# Minibinder edits against a pyridoxamine 5'-phosphate oxidase domain protein

The target was a pyridoxamine 5'-phosphate oxidase N-terminal domain-containing protein from the Terrabacteria group.

Target sequence: MTVPDESTPFGAQVARRLADEHVIWLTTLGADGTPQPNPVWFLWQDSTFLIYTMPAAKRLAHLARNPRVALNFNSTDTGGEVAVFTGTARVGEPVSAETVADYVRKYTQGFVDIKMTEDEFFQTYSTPIHITPDRLRGF

Starting binder: VDLRALLPESDDPDENAERARRFVRALAEDDDDGGISDRDEDQLDEIEDRLAGMSPRERYRYILGLLAQ

The predicted pose of the binder on its target:
Amino acid sequence: MTVPDESTPFGAQVARRLADEHVIWLTTLGADGTPQPNPVWFLWQDSTFLIYTMPAAKRLAHLARNPRVALNFNSTDTGGEVAVFTGTARVGEPVSAETVADYVRKYTQGFVDIKMTEDEFFQTYSTPIHITPDRLRGF
Amino acid sequence: VDLRALLPESDDPDENAERARRFVRALAEDDDDGGISDRDEDQLDEIEDRLAGMSPRERYRYILGLLAQ
Repeated sequence: MTVPDESTPFGAQVARRLADEHVIWLTTLGADGTPQPNPVWFLWQDSTFLIYTMPAAKRLAHLARNPRVALNFNSTDTGGEVAVFTGTARVGEPVSAETVADYVRKYTQGFVDIKMTEDEFFQTYSTPIHITPDRLRGF
Repeated sequence: VDLRALLPESDDPDENAERARRFVRALAEDDDDGGISDRDEDQLDEIEDRLAGMSPRERYRYILGLLAQ
């Protein structure tokens, strides 16, 4: 089954959120097994999340021990519009220039907001993480 | 740590800069990192210096973007 299943209203809405929204929460497991949720920028492409992180980021050690993750969007303030993924992370796989260009296009304003050029951004956040979801739940 | 602390602005620019520095250092000490605590001292100093020169709206957007890294 393709995640999300766009033949359903829920899956179609989730696909729009994957294209349009700029932030998702990524949960990795710390050394003691504690879930560590953090907001991240992401590009959804080819049924895969692409996230860039610092080489020194603690989440890389988390993923080396256990590559299983959860991702979820914010709900509404009363708990509606829930979308939660589980999946598996792969760290460091090369990203094509075309996909990098798509990521840059999505975050053009984001780079302005954090006062970084593209070059500065990718020099700092130089480690790609690819996440392939295996399940989606929500309402 | 309360991001709304970045919105008020004093007439005294030194007070605004000190507030920004204190906020960043408090955020960096959090064990449940929003991404800021992964940075070394030079990176934190740069964030503090940039915040000191920003308007309240710029500070808010800047920190939100950094926390999503």

All structures and binding outcomes were computed, not measured.

## Helix 2, the central loop and the C-terminus

Trial 1 made Glu9→Lys/Arg50→Asn in the binder. Glu9 had no stable target contact, while Arg50 lay against target Lys115 and hydrogen-bonded to its backbone. The variant was a weaker predicted binder than the starting design, which remained the incumbent. It had no reliable pose, so contacts could not explain the loss.

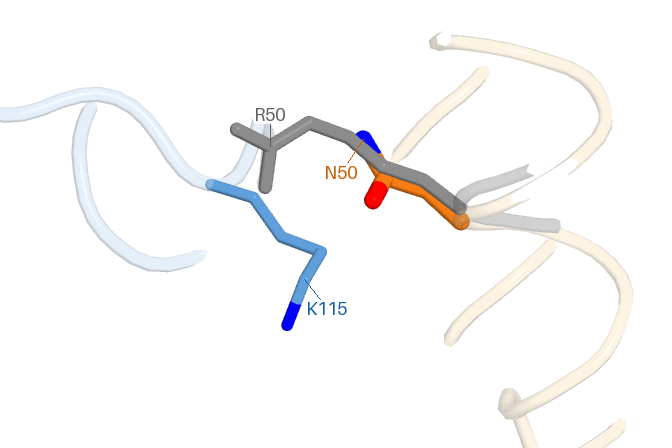
Arg50→Asn near target Lys115, with the old side chain gray, the new one orange and the target blue. These views use one predicted model apiece and draw its polar contacts as dashes; the text follows the consensus of the predictions, so the two can differ.

Trial 2 made Asp33→Ser/Ala68→Val. Asp33's backbone bonded to target Asn38; Ala68 sat against target Val40 and Trp41, sharing a backbone hydrogen bond with the latter. In short, the prediction was far worse. No pose was dependable, but branched valine may have crowded this close backbone pairing.

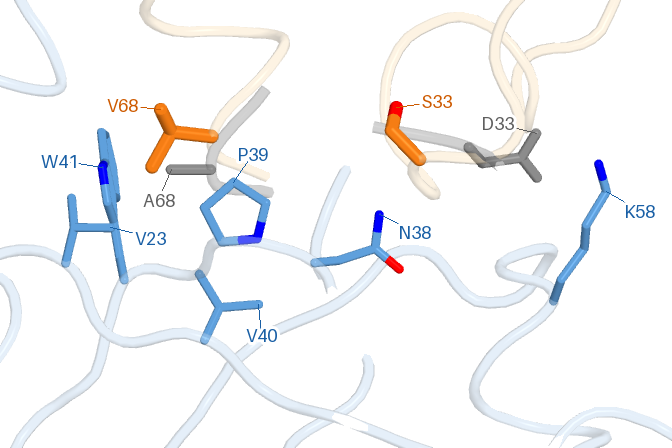
Ala68→Val/Asp33→Ser with target Asn38, Val40 and Trp41.

Trial 3 made Asp38→Val/Arg39→Tyr/Leu66→Trp/Gln69→Val. Asp38 met target Ala57 and Lys58, Arg39 target Met54 and Tyr125, and Leu66 target Ile114. Gln69 rested against target Trp41, Phe121 and Tyr125, its backbone bonding to target Arg59. The modelled grip loosened sharply, leaving the pose uncertain. Removing Asp38's salt bridge to Lys58 was one plausible cause.

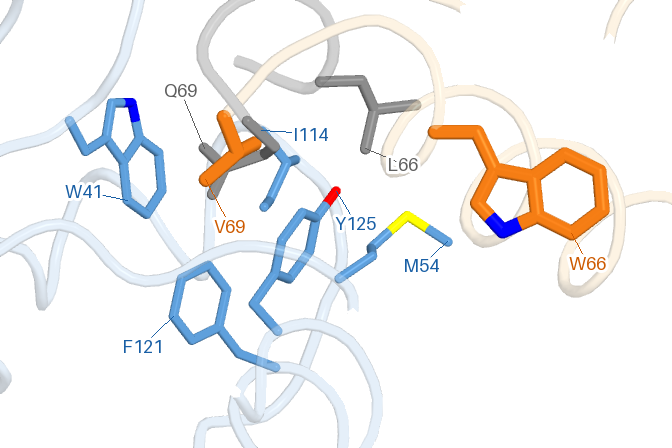
Gln69→Val/Leu66→Trp with target Trp41, Ile114, Phe121 and Tyr125.

Trial 4 made Leu66→Phe/Gln69→Val, again replacing the residues facing target Ile114 and the aromatic cluster. The takeaway was that predicted binding deteriorated. No trustworthy pose emerged; a ring at 66 or branching near the backbone at 69 may have fitted poorly.

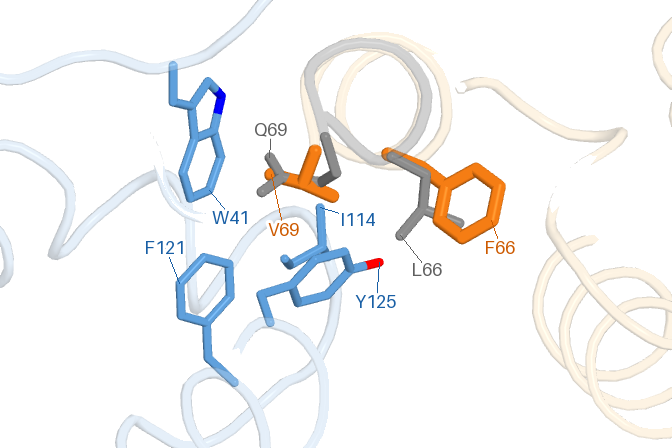
Gln69→Val/Leu66→Phe with target Trp41, Ile114, Phe121 and Tyr125.

Trial 5 made Arg61→Lys/Gln69→Leu, altering a salt bridge to target Asp113 and the contact with the aromatic cluster. The variant was predicted to bind about as well as the incumbent and was not kept. Lys61 touched Asp113 without the bridge, and Leu69 preserved Gln69's contacts, suggesting that the side-chain amide was dispensable.

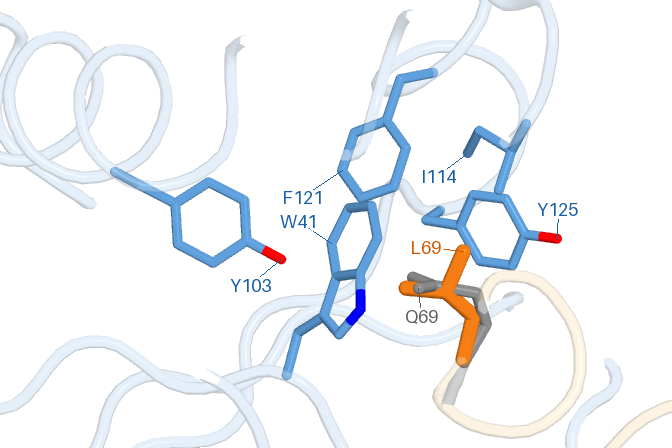
Gln69→Leu among target Trp41, Phe121 and Tyr125.

Trial 6 made Asp31→Pro/Arg39→Phe. Asp31 had no lasting target contact; Arg39 lay on target Met54 and hydrogen-bonded to target Tyr125. In a word, the prediction was better, and this became the incumbent. Phe39 retained the methionine contact and Pro31 grazed target Lys58. Binder Asp32 and Gly34 gained hydrogen bonds to target Gln36 and Asn38, respectively, although Arg61 lost its salt bridge and Arg50 and Ala68 lost some packing. Proline restricts the backbone and may have organized the loop, but neither edit was isolated.

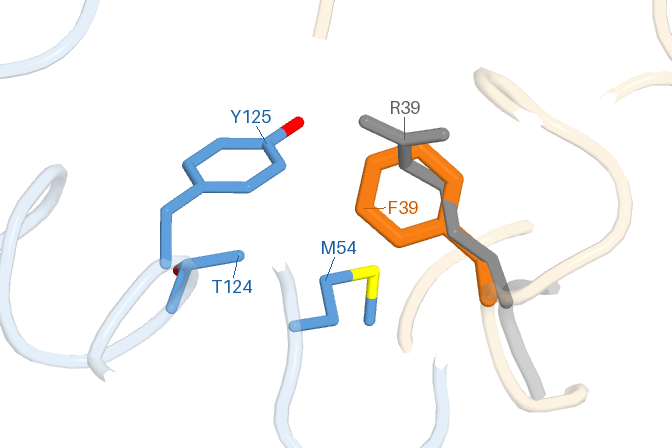
Arg39→Phe beside target Met54, Thr124 and Tyr125.

Trial 7 made Asp33→Met/Arg50→Asn. Asp33 now only brushed target Asn38, and Arg50 still bonded to the backbone of target Lys115. The modelled grip tightened, and both edits were kept. Met33 remained marginal and Asn50 had no steady partner. Binder Asp32 gained a backbone bond to Asn38, while binder Ser37 lost a bond to target Lys58. The loop may have settled more favorably; Arg50→Asn, also present in trial 1, was evidently tolerable here.

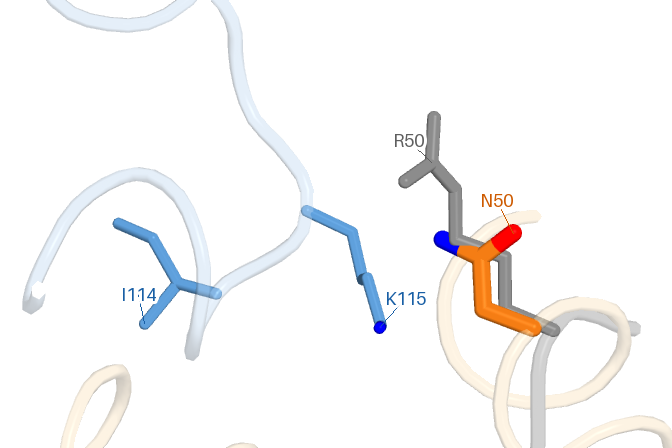
Arg50→Asn near target Ile114 and Lys115.

## Helix 3 against target Ile114 and Lys115

Trial 8 made Leu51→Ile/Tyr62→Phe. Only Tyr62 had regular target contacts, with Ile114 and Lys115. Predicted binding held steady, and the incumbent stayed. Phe62 kept both contacts and Ile51 added none, suggesting that the ring mattered more than its hydroxyl.

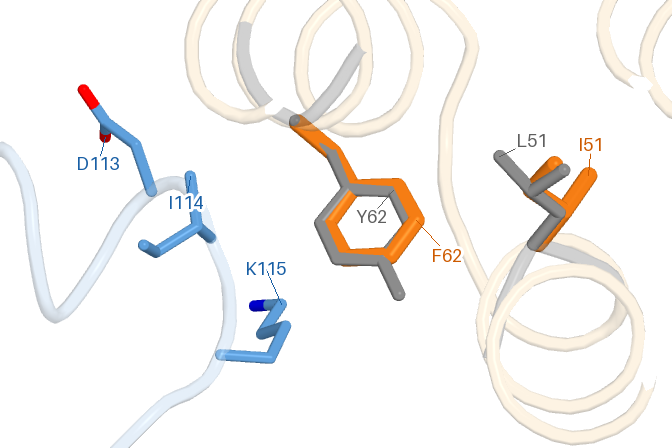
Tyr62→Phe/Leu51→Ile with target Asp113, Ile114 and Lys115.

Trial 9 made Phe39→Met/Ile47→Ala/Tyr60→Val/Tyr62→Phe. Phe39 lay on target Met54 and Tyr62 on target Ile114 and Lys115; the others lacked stable contacts. The variant was a stronger predicted binder and replaced the incumbent. Met39 only skimmed target Met54 and Tyr125, and Phe62 packed as tyrosine had. These contacts did not explain the gain.

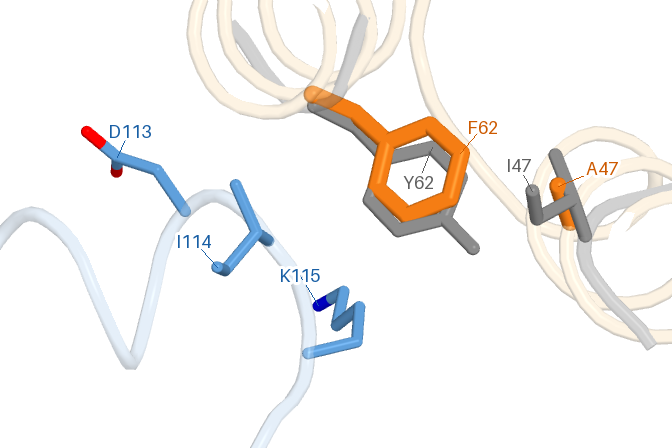
Tyr62→Phe/Ile47→Ala with target Asp113, Ile114 and Lys115.

Trial 10 made Arg22→Ala/Pro31→Asp/Val60→Tyr/Phe62→Tyr. Of these, Pro31 grazed target Lys58 and Phe62 covered target Ile114 and Lys115. In a word, the prediction was worse. The edited positions kept their contacts, but binder Asp32 lost its hydrogen bond to target Gln36 as Ser37's backbone gained one to Lys58. This fitted the idea that proline helped position Asp32.

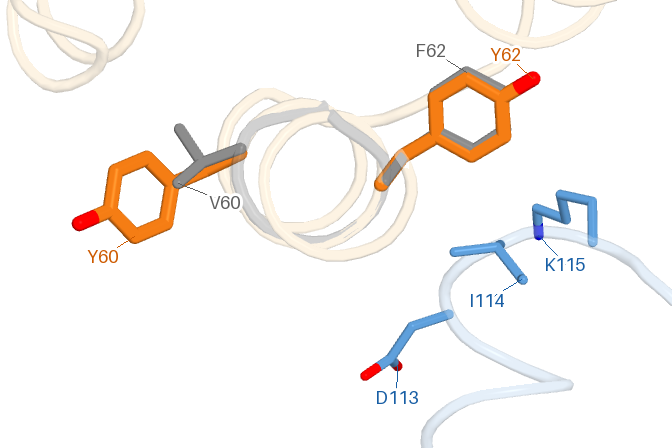
Phe62→Tyr/Val60→Tyr with target Asp113, Ile114 and Lys115.

## The loops and the binder's periphery

Trial 11 made Glu29→Asp/Pro31→Glu/Asp32→Phe/Arg57→Asp. Pro31 brushed target Lys58 and Asp32 bonded to target Gln36 and Asn38; the others had no consistent partners. The modelled grip loosened greatly, with no reliable placement. Losing both proline's rigidity and aspartate's hydrogen-bonding side chain may have unseated the loop.

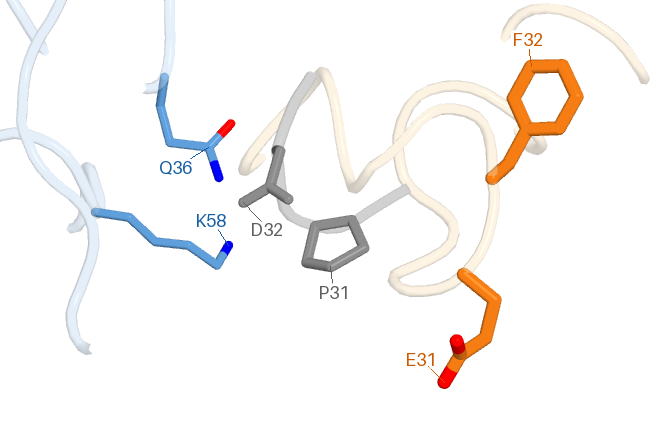
Pro31→Glu/Asp32→Phe, overlaid on the earlier pose, with target Gln36 and Lys58.

Trial 12 made Asp32→Asn/Ser37→Asn/Met54→Val/Phe62→Ala. Asp32 engaged target Gln36 and Asn38, and Ser37 grazed target Lys58. Binder Met54 and Phe62 both met target Lys115, with Phe62 also reaching Ile114. The takeaway was that predicted binding deteriorated severely. The pose was unresolved, but alanine probably could not replace the ring's packing surface, and the other edits may have contributed.

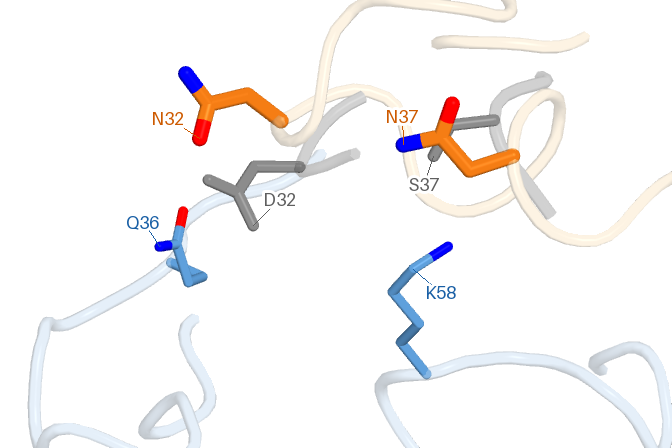
Asp32→Asn/Ser37→Asn, overlaid on the earlier pose, with target Gln36 and Lys58.

Trial 13 made Leu6→Glu/Asn16→Gln/Ile36→Leu/Pro56→Ala, all at positions without persistent target contacts. The variant was predicted to be about as effective as the incumbent and was not kept. The new residues likewise stayed off the interface, which probably explained the tolerance, although binder Met39 settled onto target Met54.

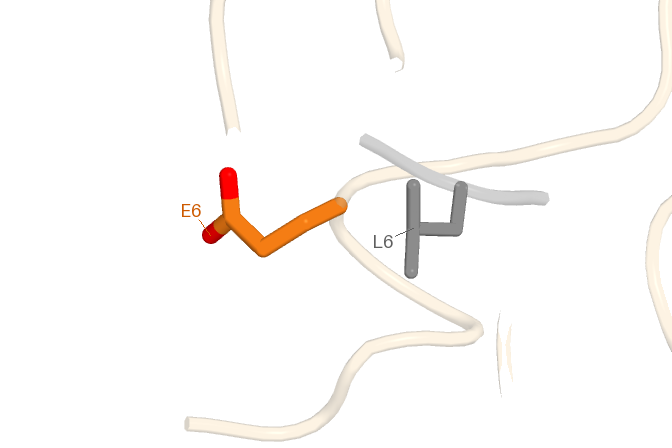
Leu6→Glu, with the old binder overlaid on the new pose and no target residue nearby.

## The contacts around target Lys58 and Lys115

Trial 14 made Asp38→Leu/Met54→Glu. Asp38 touched target Ala57 and held target Lys58 through a salt bridge and a hydrogen bond to its backbone; binder Met54 lay against target Lys115. In short, the prediction was far worse. No dependable pose remained. Leucine could supply neither polar interaction, a possible cause shared with valine in trial 3, though Glu54 may also have disturbed packing.

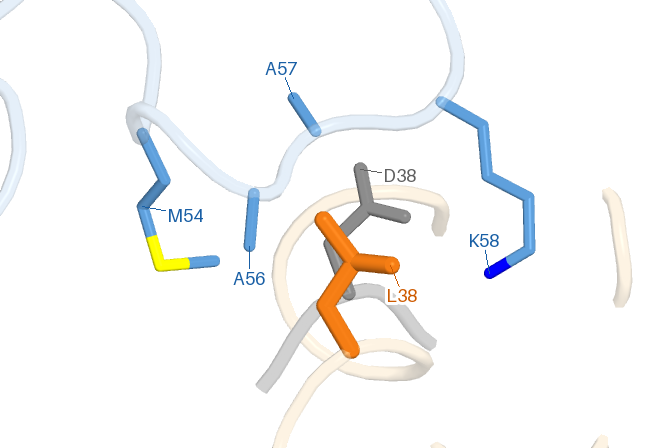
Asp38→Leu, overlaid on the earlier pose, with target Met54, Ala56, Ala57 and Lys58.

Trial 15 made Met39→Leu/Asp45→Glu/Asn50→Asp/Phe62→Tyr. Met39 skimmed target Met54 and Tyr125, Asp45 had no steady partner, Asn50 now touched target Lys115, and Phe62 covered target Ile114 and Lys115. The modelled grip neither tightened nor loosened appreciably, and the incumbent stayed. Leu39 rested on target Met54 and the other three positions kept their contacts, or lack of them, suggesting tolerance for similarly sized residues.

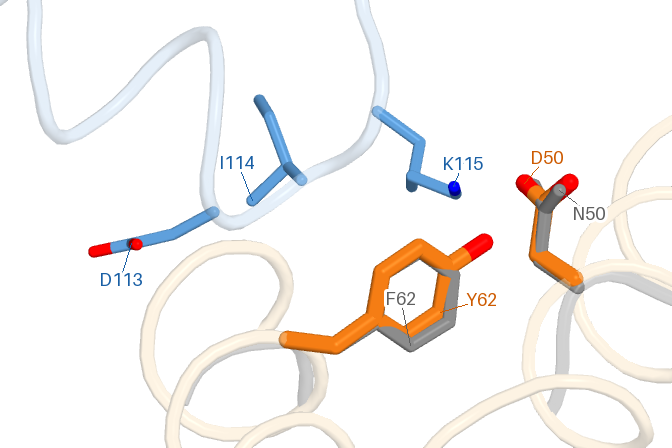
Phe62→Tyr/Asn50→Asp with target Asp113, Ile114 and Lys115.

Trial 16 made Arg21→Lys/Phe62→Tyr. Arg21 lacked a stable target contact, and Phe62 lay on target Ile114 and Lys115. Predicted binding improved, and both edits were kept. Contacts at both positions were unchanged, leaving the gain unexplained. Restoring tyrosine had also accompanied worse and neutral outcomes, so its hydroxyl could not be credited.

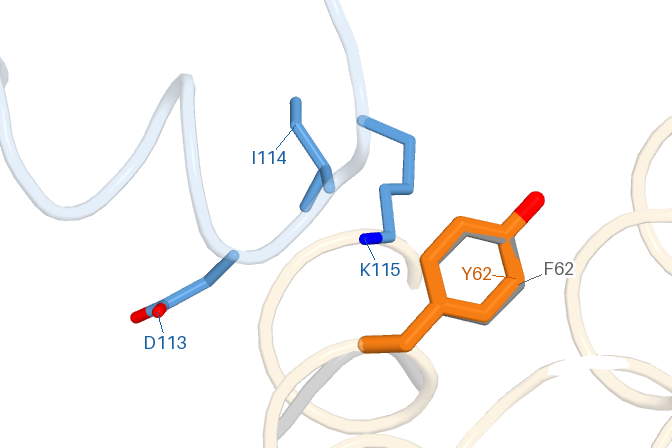
Phe62→Tyr with target Asp113, Ile114 and Lys115.

## The whole interface

The trial 16 variant was the best design, predicted to bind far better than the start. Its net edits were Arg21→Lys/Asp31→Pro/Asp33→Met/Arg39→Met/Ile47→Ala/Arg50→Asn/Tyr60→Val.

Final binder: VDLRALLPESDDPDENAERAKRFVRALAEDPDMGGISDMDEDQLDEAEDNLAGMSPRERVRYILGLLAQ

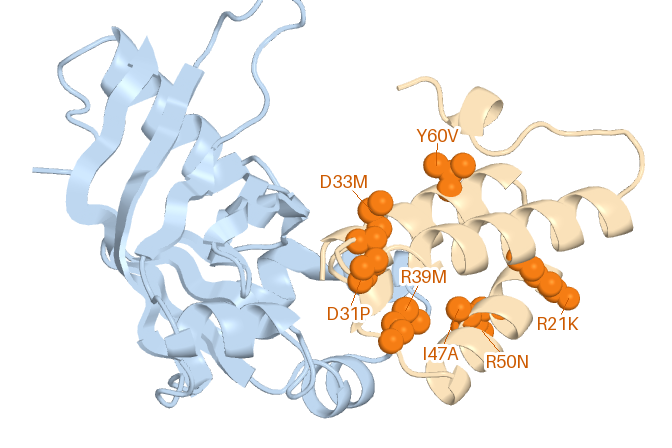
The final complex, with the target pale blue, the binder pale orange and side chains differing from the start as orange spheres.

Because every trial combined edits, preferences at single positions remained inferences. The predictions favored a binder loop anchored by hydrogen bonds: Pro31's backbone to target Lys58, Asp32 to target Gln36, the backbones of Asp32 and Gly34 to target Asn38, and the Asp38 carboxylate to the backbone of Lys58. Nonpolar residues appeared to suit binder position 39, near target Met54.

Along target Asp113 to Lys115, the predictions favored packing by binder Asn50, Met54, Arg61, Leu66 and either tyrosine or phenylalanine at 62; a salt bridge from 61 seemed optional. At the C-terminus they favored a small Ala68, its backbone paired with target Trp41, and glutamine or leucine at 69 against the target's aromatic cluster.

They disfavored combinations that replaced Pro31, Asp32, Asp38 or Met54 of the binder, removed the ring at 62, placed an aromatic residue at 66, or put valine at 68 or 69.